User: The target is the HEPN AbiU2-like domain-containing protein from Rhizobium.

Target sequence: MDRKAIDLTLVRKALAKHNDLKELVDAIRKYEAASSVLAELSDVIVALDAIAEIQTNAMARSKFSGSLMVDAVVTYCRATHSKGAARGHIGATKRYTTAQMEKHRRIVDLRDKVFAHQGFPSEEHGLRWLDERAVVKLVGGDGILSFNRTRANYLAAAVEDLRELVAIAAATAKSLSEERGMSVHEVHLKHADDPRVMEAIRASPFDPYDFFGPGQDADEFWDIAHGKRGEILRNSDR

Starting nanobody, numbered sequentially: EVQLVESGGGLVQAGGSLRLSCVASGINLGNKAMAWYRQPPGNERDWVATIFGGKPNYADSVKGRFTVSRDNAKNTLYLQMNSLEPEDTATYYCWDLRNLIWGQGTLVTVSS

In silico complex, binder last:
């Protein structure tokens, strides 16, 4: 059974030096950008699912909700508010209403003022993420010094806003990924007979077993339904 | 193979009710993130509702009228739509947020 796969990322890199092939190189790069943003939004969805799963378990909620929430907020902001030059901005928030953009800006503010830099207590939006106290207790003439802290483990309003926003942003990113995937196909057809394109393709095989390692992930790559609807194959090596 | 199949659409008078179903195969829905979208004629898809675990969120335009639920024994997500308005006319899609899969859609037409 003959099965072949072509690494278009390698094809793009091999052709980057050819200015007259820029249309093809850019088509592949734009597809990569939309798909990468979609993958990050999928990671946010995973984190939000995990938060939902642990809400009925007080111990797990206490241990993990804070970390999961930071991950969801930071990753969401990277996907939707990114200034990253390598990937480029895709406009994942372009379908937000004015009200949804307000929710988005509060999430970005939460990332900037609370999660990414300090973790210091903040009362600006009614948030109490972290509170710390040095305390001495006096017992029988002795002073016992201790450091005492509390941390919010779950910010219900922020999680509710993220659940709404991520669904919209992910749908936008998926639509763009599909649209740009069709563009790669169309632009490739324009250049199909170019010897430089043919050679880049021949030199750029994709081996899923080399990429994912041996196991179920590499076998799943060849599933004929896999990726058919723009699904992102993720490394599931846990 | 993961598939989502919507059903329950049809023609209904304004003020009426419908219940849409989204039957999943190839996965267990469980508490995994799901959403409902709708595409009005000649327009792009609009977000209707999302559900993470047992916690639904709704678009303002449907809040109080629509309810998302699921039946894990039937591997089915539901959208109960009450007090339907002509503006609710659309093709309704089920969306699996984890697998990034759309269903085929079911048409709802609300006549005035």
């Amino acid at each position: 059974m003959d099965r072949k796969a072509i690494d278009l990322t390698l094809v793009r890199k091999a052709l980057a030096k050819h200015n007259d092939l820029k249309e093809l190189v850019d088509a592949i790069r734009k597809y990569e950008a939309a798909s990468s943003v979609l993958a990050e939004l999928s990671d946010v969805i995973v984190a939000l699912d995990a938060i939902a799963e642990i809400q009925t378990n007080a111990m797990a909620r206490s241990k993990f909700s804070g970390s999961l929430m930071v991950d969801a907020v930071v990753t969401y902001c990277r996907a939707t508010h990114s200034k990253g030059a390598a990937r480029g901005h895709i406009g994942a928030t372009k379908r937000y209403t004015t009200a949804q953009m307000e929710k988005h800006r509060r999430i970005v503010d939460l990332r900037d003022k609370v999660f990414a830099h300090q973790g210091f207590p903040s009362e600006e939006h009614g948030l109490r993420w972290l509170d710390e106290r040095a305390v001495v207790k006096l017992v029988g003439g002795d002073g016992i010094l201790s450091f005492n802290r509390t941390r919010a483990n779950y910010l219900a309003a922020a999680v509710e806003d993220l659940r709404e926003l991520v669904a919209i942003a992910a749908a936008t990113a998926k639509s763009l990924s599909e649209e740009r995937g069709m563009s790669v196909h169309e632009v490739h057809l324009k250049h199909a007979d170019d010897p430089r394109v043919m050679e880049a393709i021949r030199a750029s095989p994709f081996d899923p077993y080399d990429f994912f390692g041996p196991g179920q992930d590499a076998d799943e790559f060849w599933d004929i339904a896999h990726g058919k609807r723009g699904e992102i194959l993720r490394n599931s090596d846990r | 193979e993961v598939q989502l199949v919507e059903s329950g659409g049809g023609l209904v008078q304004a003020g009426g009710s419908l219940r849409l179903s989204c039957v999943a195969s190839g996965i267990n829905l469980g508490n995994k993130a799901m959403a409902w979208y709708r595409q009005p004629p000649g327009n792009e898809r609009d977000w209707v509702a999302t559900i993470f675990g047992g916690k639904p969120n709704y678009a303002d335009s449907v809040k109080g009228r629509f309810t998302v639920s699921r039946d894990n024994a039937k591997n089915t997500l539901y959208l109960q739509m009450n007090s339907l308005e002509p503006e609710d006319t659309a093709t309704y899609y089920c969306w699996d947020l984890r697998n990034l899969i759309w269903g085929q859609g079911t048409l709802v037409t609300v006549s005035s």

Model: All structures and binding effects here are computed predictions, not experimental measurements.

User: What does K32R+F52V+K55E do to the nanobody?

Model: In CDR2, F52 rests against the target's I45, L48, D49 and R163, while K32 and K55 only graze target D49 and R163, respectively. The mutant shows a large predicted loss, with no reliable binding pose. Removing the aromatic ring may be responsible, but the three mutations cannot be separated.

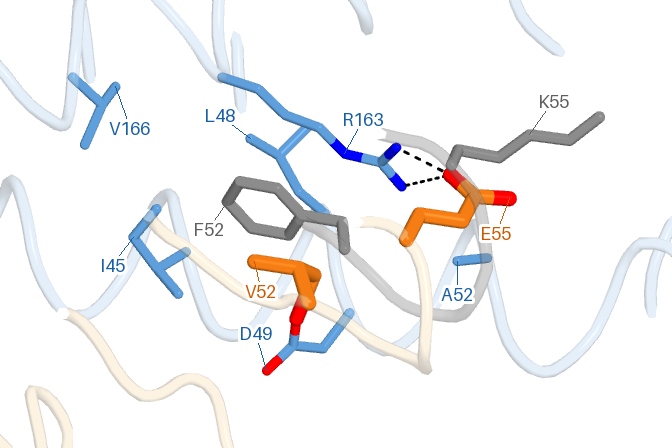
F52V and K55E near target I45, L48, D49 and R163, with old side chains gray, new ones orange and target residues blue. These views use one predicted model apiece and draw its polar contacts as dashes; the discussion ignores those that don't recur across predictions.

User: What about N57H?

Model: N57, also in CDR2, hydrogen-bonds to the backbone of target E160. The predicted effect is negative. Histidine lies against target E160 and R163 without that bond, and the binder's Y37 loses one to target I168. New contacts elsewhere apparently fail to compensate, so the starting sequence remains the working design.

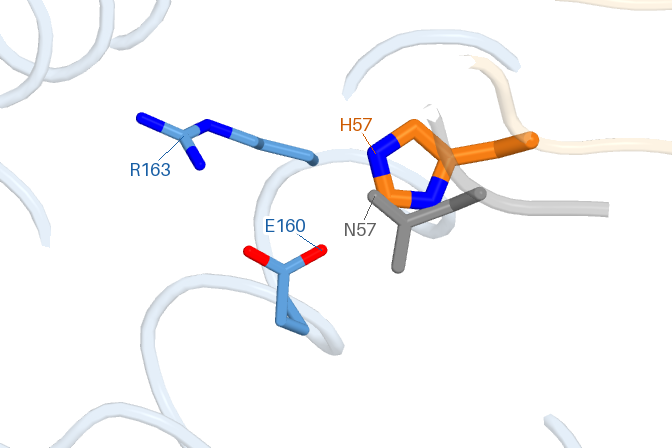
N57H beside target E160 and R163.

User: And A33T?

Model: A33, in CDR1, bonds to target D49 through its backbone. This mutant scores above the start and becomes the working design. Threonine keeps that bond, adds hydrogen bonds to target D49 and R163, and touches I45. Its hydroxyl and methyl likely suit this partly charged, partly hydrophobic patch. The pose shifts, bringing binder Y37 and W47 onto target A167 and breaking N57's bond.

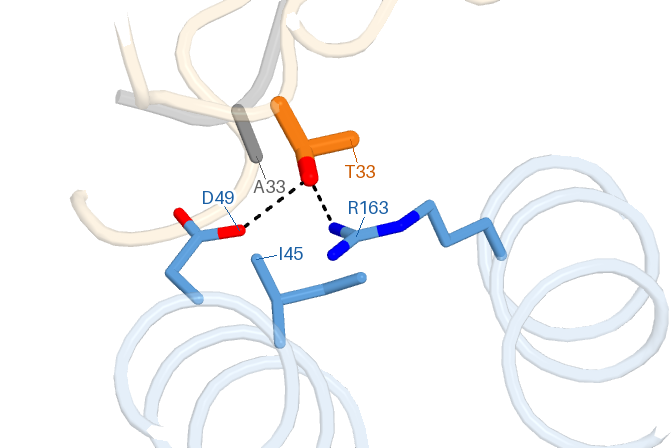
A33T with target I45, D49 and R163.

User: How does N28T+N31G+T33A fare?

Model: Within CDR1, N28 has no lasting contact, N31 brushes target E53, and T33 engages target I45, D49 and R163. The result is a predicted loss. Alanine retains only the backbone bond and the pose shifts. Undoing the threonine is the likeliest cause, though it is not isolated here.

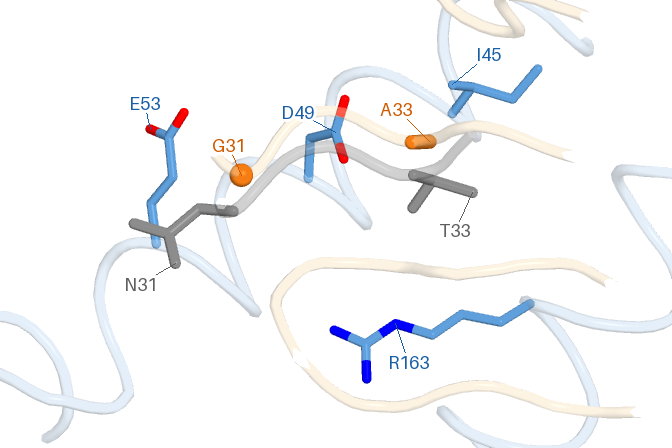
T33A and N31G near target I45, D49, E53 and R163.

User: What happens with T33H+F52E+R98F?

Model: Besides replacing T33, this alters F52, now against target D49, A52 and R163, and CDR3's R98, which meets target S42, I45 and V46. The mutant is expected to be a much weaker binder, and no dependable pose emerges. Glutamate near target D49 could be repelled and histidine could crowd the site, but neither is tested alone.

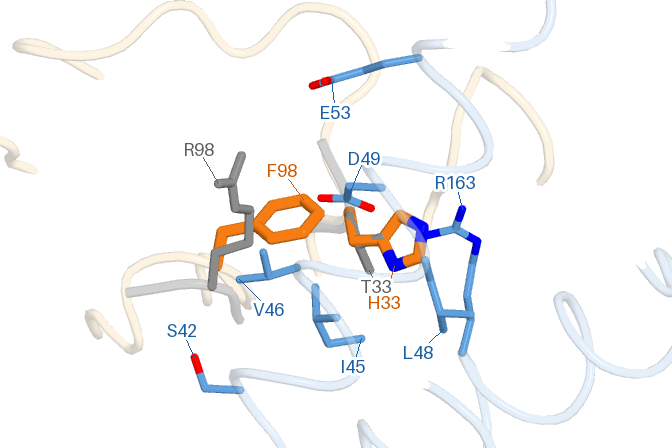
R98F and T33H laid onto the working design's pose, near target S42, I45, V46, D49 and R163.

User: What about N31G+T50S+L97V?

Model: N31 and T50 hardly reach the target, whereas L97 in CDR3 sits against target I45 and A167 and bonds to S42 through backbone. The predicted effect is strongly negative. Valine touches only I45, and the other two positions stay marginal, which suggests that the shorter side chain underfills a hydrophobic site.

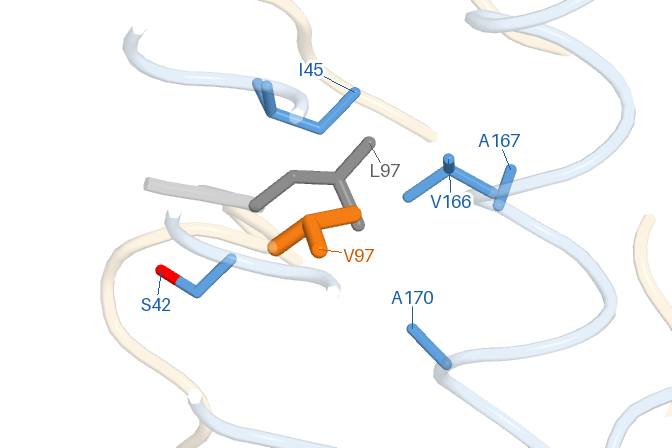
L97V among target S42, I45, V166, A167 and A170.

User: And L97T by itself?

Model: This replaces the same leucine between target I45 and A167. It scores far below the working design and yields no trustworthy pose. Threonine is shorter and more polar, so this position probably needs nonpolar bulk.

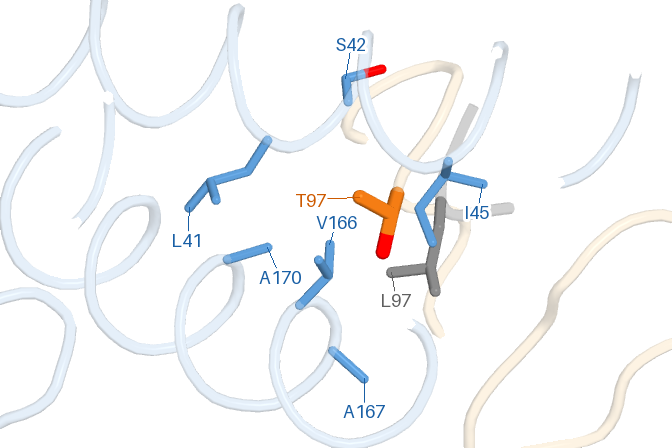
L97T near target L41, S42, I45, V166, A167 and A170.

User: What does N31G+T33A+L100F give?

Model: N31 is peripheral, T33 bonds to target D49 and R163, and L100 in CDR3 leans on target L38 and S42. Together the mutations give a predicted loss. Phenylalanine additionally reaches target K174, but the threonine's side-chain bonds disappear and the pose shifts. That may well explain the result, leaving L100F's own effect unknown.

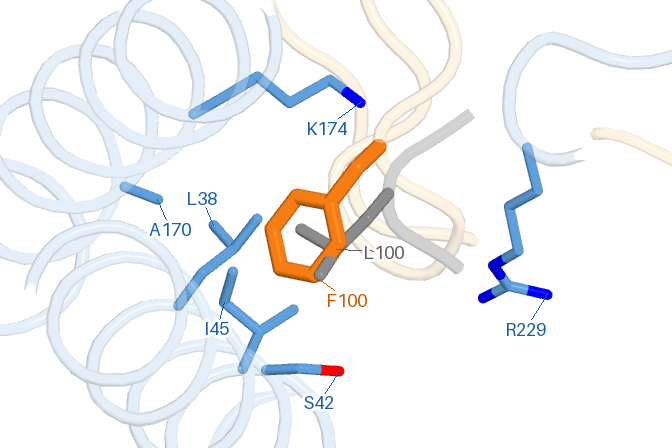
L100F near target L38, S42, A170 and K174.

User: How about T33V?

Model: T33 combines contact with target I45 and hydrogen bonds to D49 and R163. The predicted loss is large. Valine still touches I45 and D49, but all the position's hydrogen bonds vanish and the pose moves. The two side chains are nearly the same shape, so the hydroxyl appears to be what counts between these charged residues.

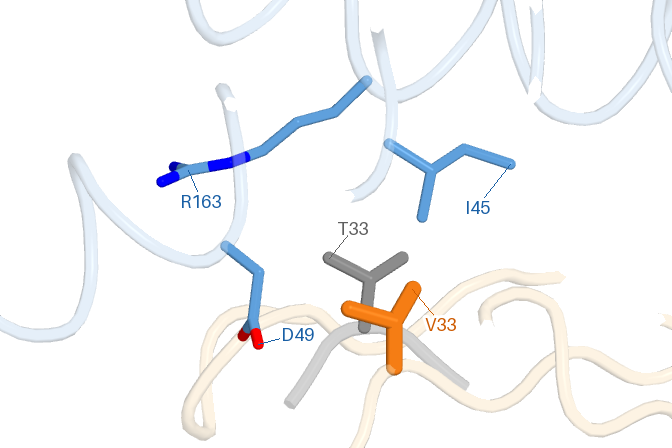
T33V with target I45, D49 and R163.

User: What of N31S+F52I+L97K?

Model: N31 skims target E53, F52 covers target D49, A52 and R163, and L97 contacts target S42, I45 and A167. This mutant is expected to bind far more weakly, and its placement is unresolved. A charged lysine in a hydrophobic site is a plausible cause, as is losing the ring.

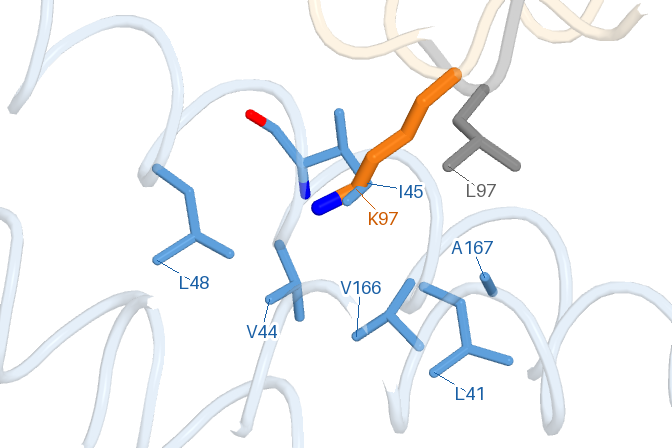
L97K laid onto the working design's pose, among target L41, V44, I45, L48, V166 and A167.

User: And F52V+N57S+L97E?

Model: F52 and L97 have those same contacts, while N57 just brushes target E164. The predicted effect is strongly negative, with no credible pose. Position 97 may tolerate negative charge no better than positive, although F52 is again replaced alongside it.

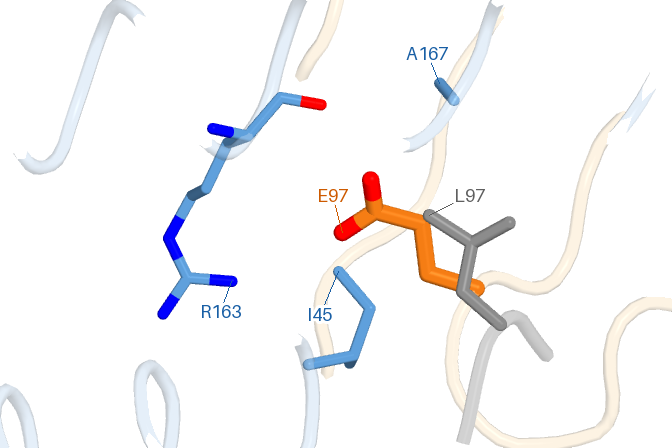
L97E near target I45, R163 and A167.

User: What does N57Q do?

Model: In the current pose, N57 makes only that faint contact with target E164. The mutation brings a predicted gain and joins T33 in the working design. Glutamine hydrogen-bonds to the backbone of target E160 and E164. Its extra methylene probably lets the amide span a gap that asparagine no longer bridges.

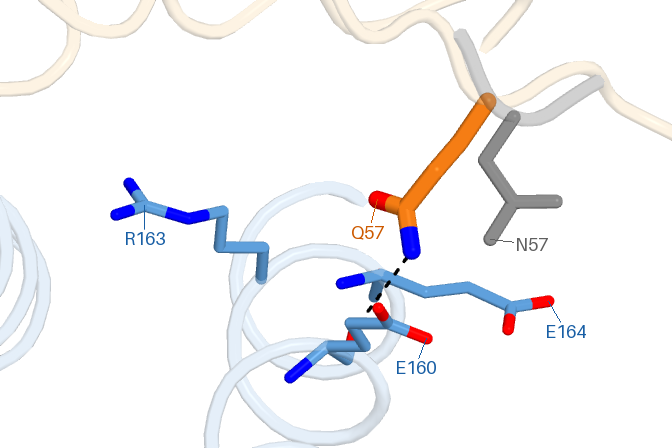
N57Q beside target E160, R163 and E164.

User: What about G53R+L97F+I101F?

Model: G53 in CDR2 has no stable contact, L97 meets target S42 and I45, and I101 in CDR3 touches target H226. The mutant is expected to be a stronger binder, so all three mutations enter the working design. F97 keeps the S42 bond and spreads across target I45, A167 and A170. Binder R53 rests on target A52, while F101 only grazes target K174. Better filling of the hydrophobic site is an appealing explanation, but no single mutation can take the credit.

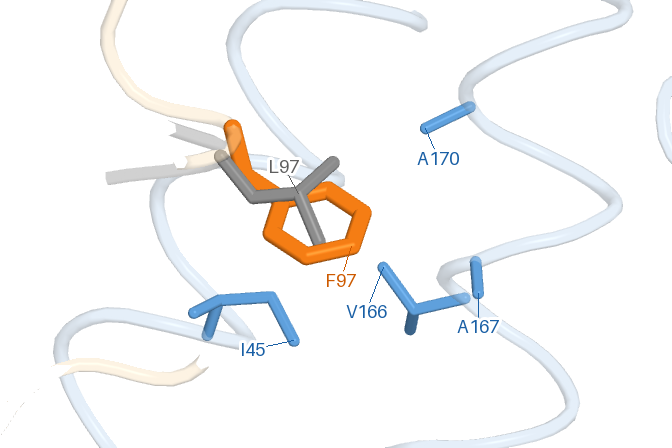
L97F among target I45, V166, A167 and A170.

User: How does K32G+F52L+F101I compare?

Model: K32 and F101 lie at the fringe, by target D49 and K174, and F52 covers target D49, A52 and R163. It scores below the working design. L52 loses D49, I101 touches target R229, and the binder's T33 and Q57 drop their bonds to target R163 and E164, respectively. The ring at 52 may help hold this neighborhood in place, though the other mutations could contribute.

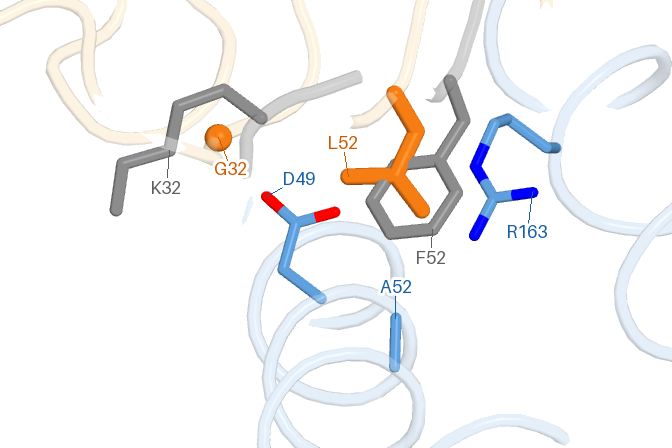
F52L and K32G near target D49, A52 and R163.

User: And T50Y+F97V+F101Y?

Model: T50 in CDR2 scarcely meets target A167, F97 spans target S42, I45, A167 and A170, and F101 skims target K174. There is a large predicted loss. V97 retains only S42, and Y101 stays marginal. Y50 presses on target R163 and E164, while binder Q57 loses both hydrogen bonds. An underfilled site at 97 and crowding by Y50 are both possible causes.

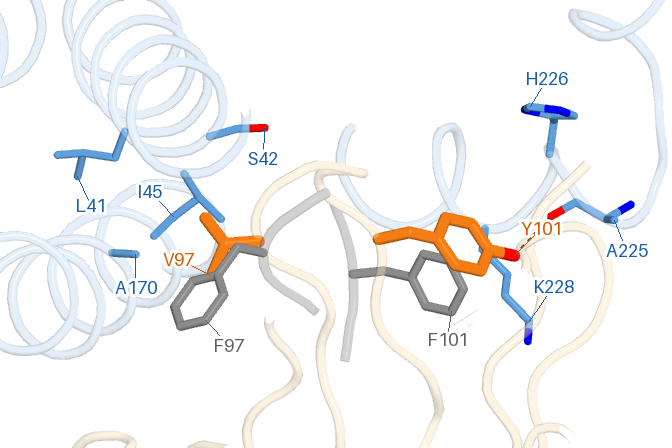
F97V and F101Y near target S42, I45, A170, H226 and K228.

User: What does N31R do?

Model: N31 lightly touches target D49 and E53. The predicted effect is neutral, and the working design stays as it is. R31 forms a salt bridge with target E53, as does binder R53, while binder R98 leaves target V46. The new bridges bring no evident benefit, perhaps because water competes for charges at the interface's edge.

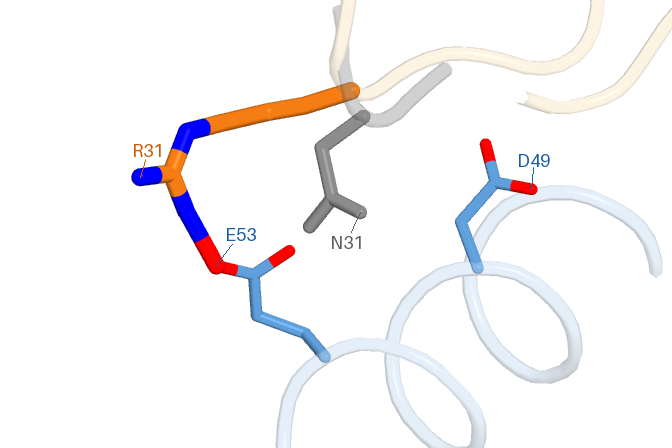
N31R beside target D49 and E53.

User: Which design comes out best overall?

Model: The one carrying A33T+G53R+N57Q+L97F+I101F, which scores far above the start and has a confidently modelled interface.

Its sequence: EVQLVESGGGLVQAGGSLRLSCVASGINLGNKTMAWYRQPPGNERDWVATIFRGKPQYADSVKGRFTVSRDNAKNTLYLQMNSLEPEDTATYYCWDFRNLFWGQGTLVTVSS

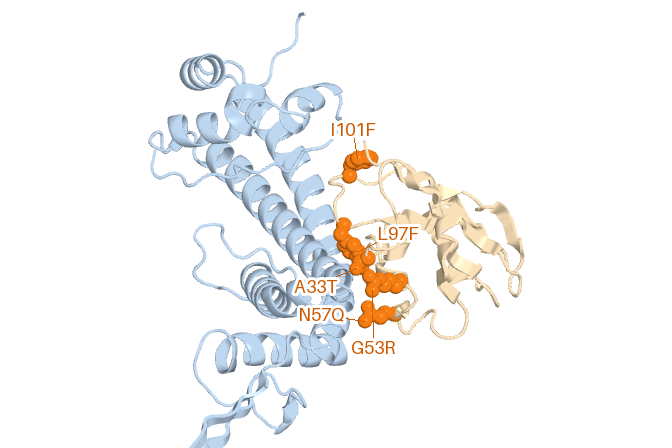
The whole final complex, with the target pale blue, the binder pale orange and side chains that differ from the start as orange spheres.

User: What does this target want from a binder?

Model: The predictions favor a small hydroxyl side chain, threonine, at binder position 33 to bond with target D49 and R163, and a long amide, glutamine, at 57 to reach the backbone of target E160 and E164. Position 97 appears to need a large hydrophobic residue against target I45, A167 and A170. Phenylalanine seems preferred at 52, although it is never replaced alone, and the individual value of R53 and F101 is unknown.

Other binder contacts complete the modelled interface but are largely untested. Y37 and W47 lie around target A167, W95 and L100 meet target L38 and K174, R98 pairs with target D49, and E44 and D46 pair with target R95.

The predictions argue against valine or alanine at 33, histidine at 57, and short, polar or charged residues at 97. An added salt bridge from position 31 offers no expected advantage.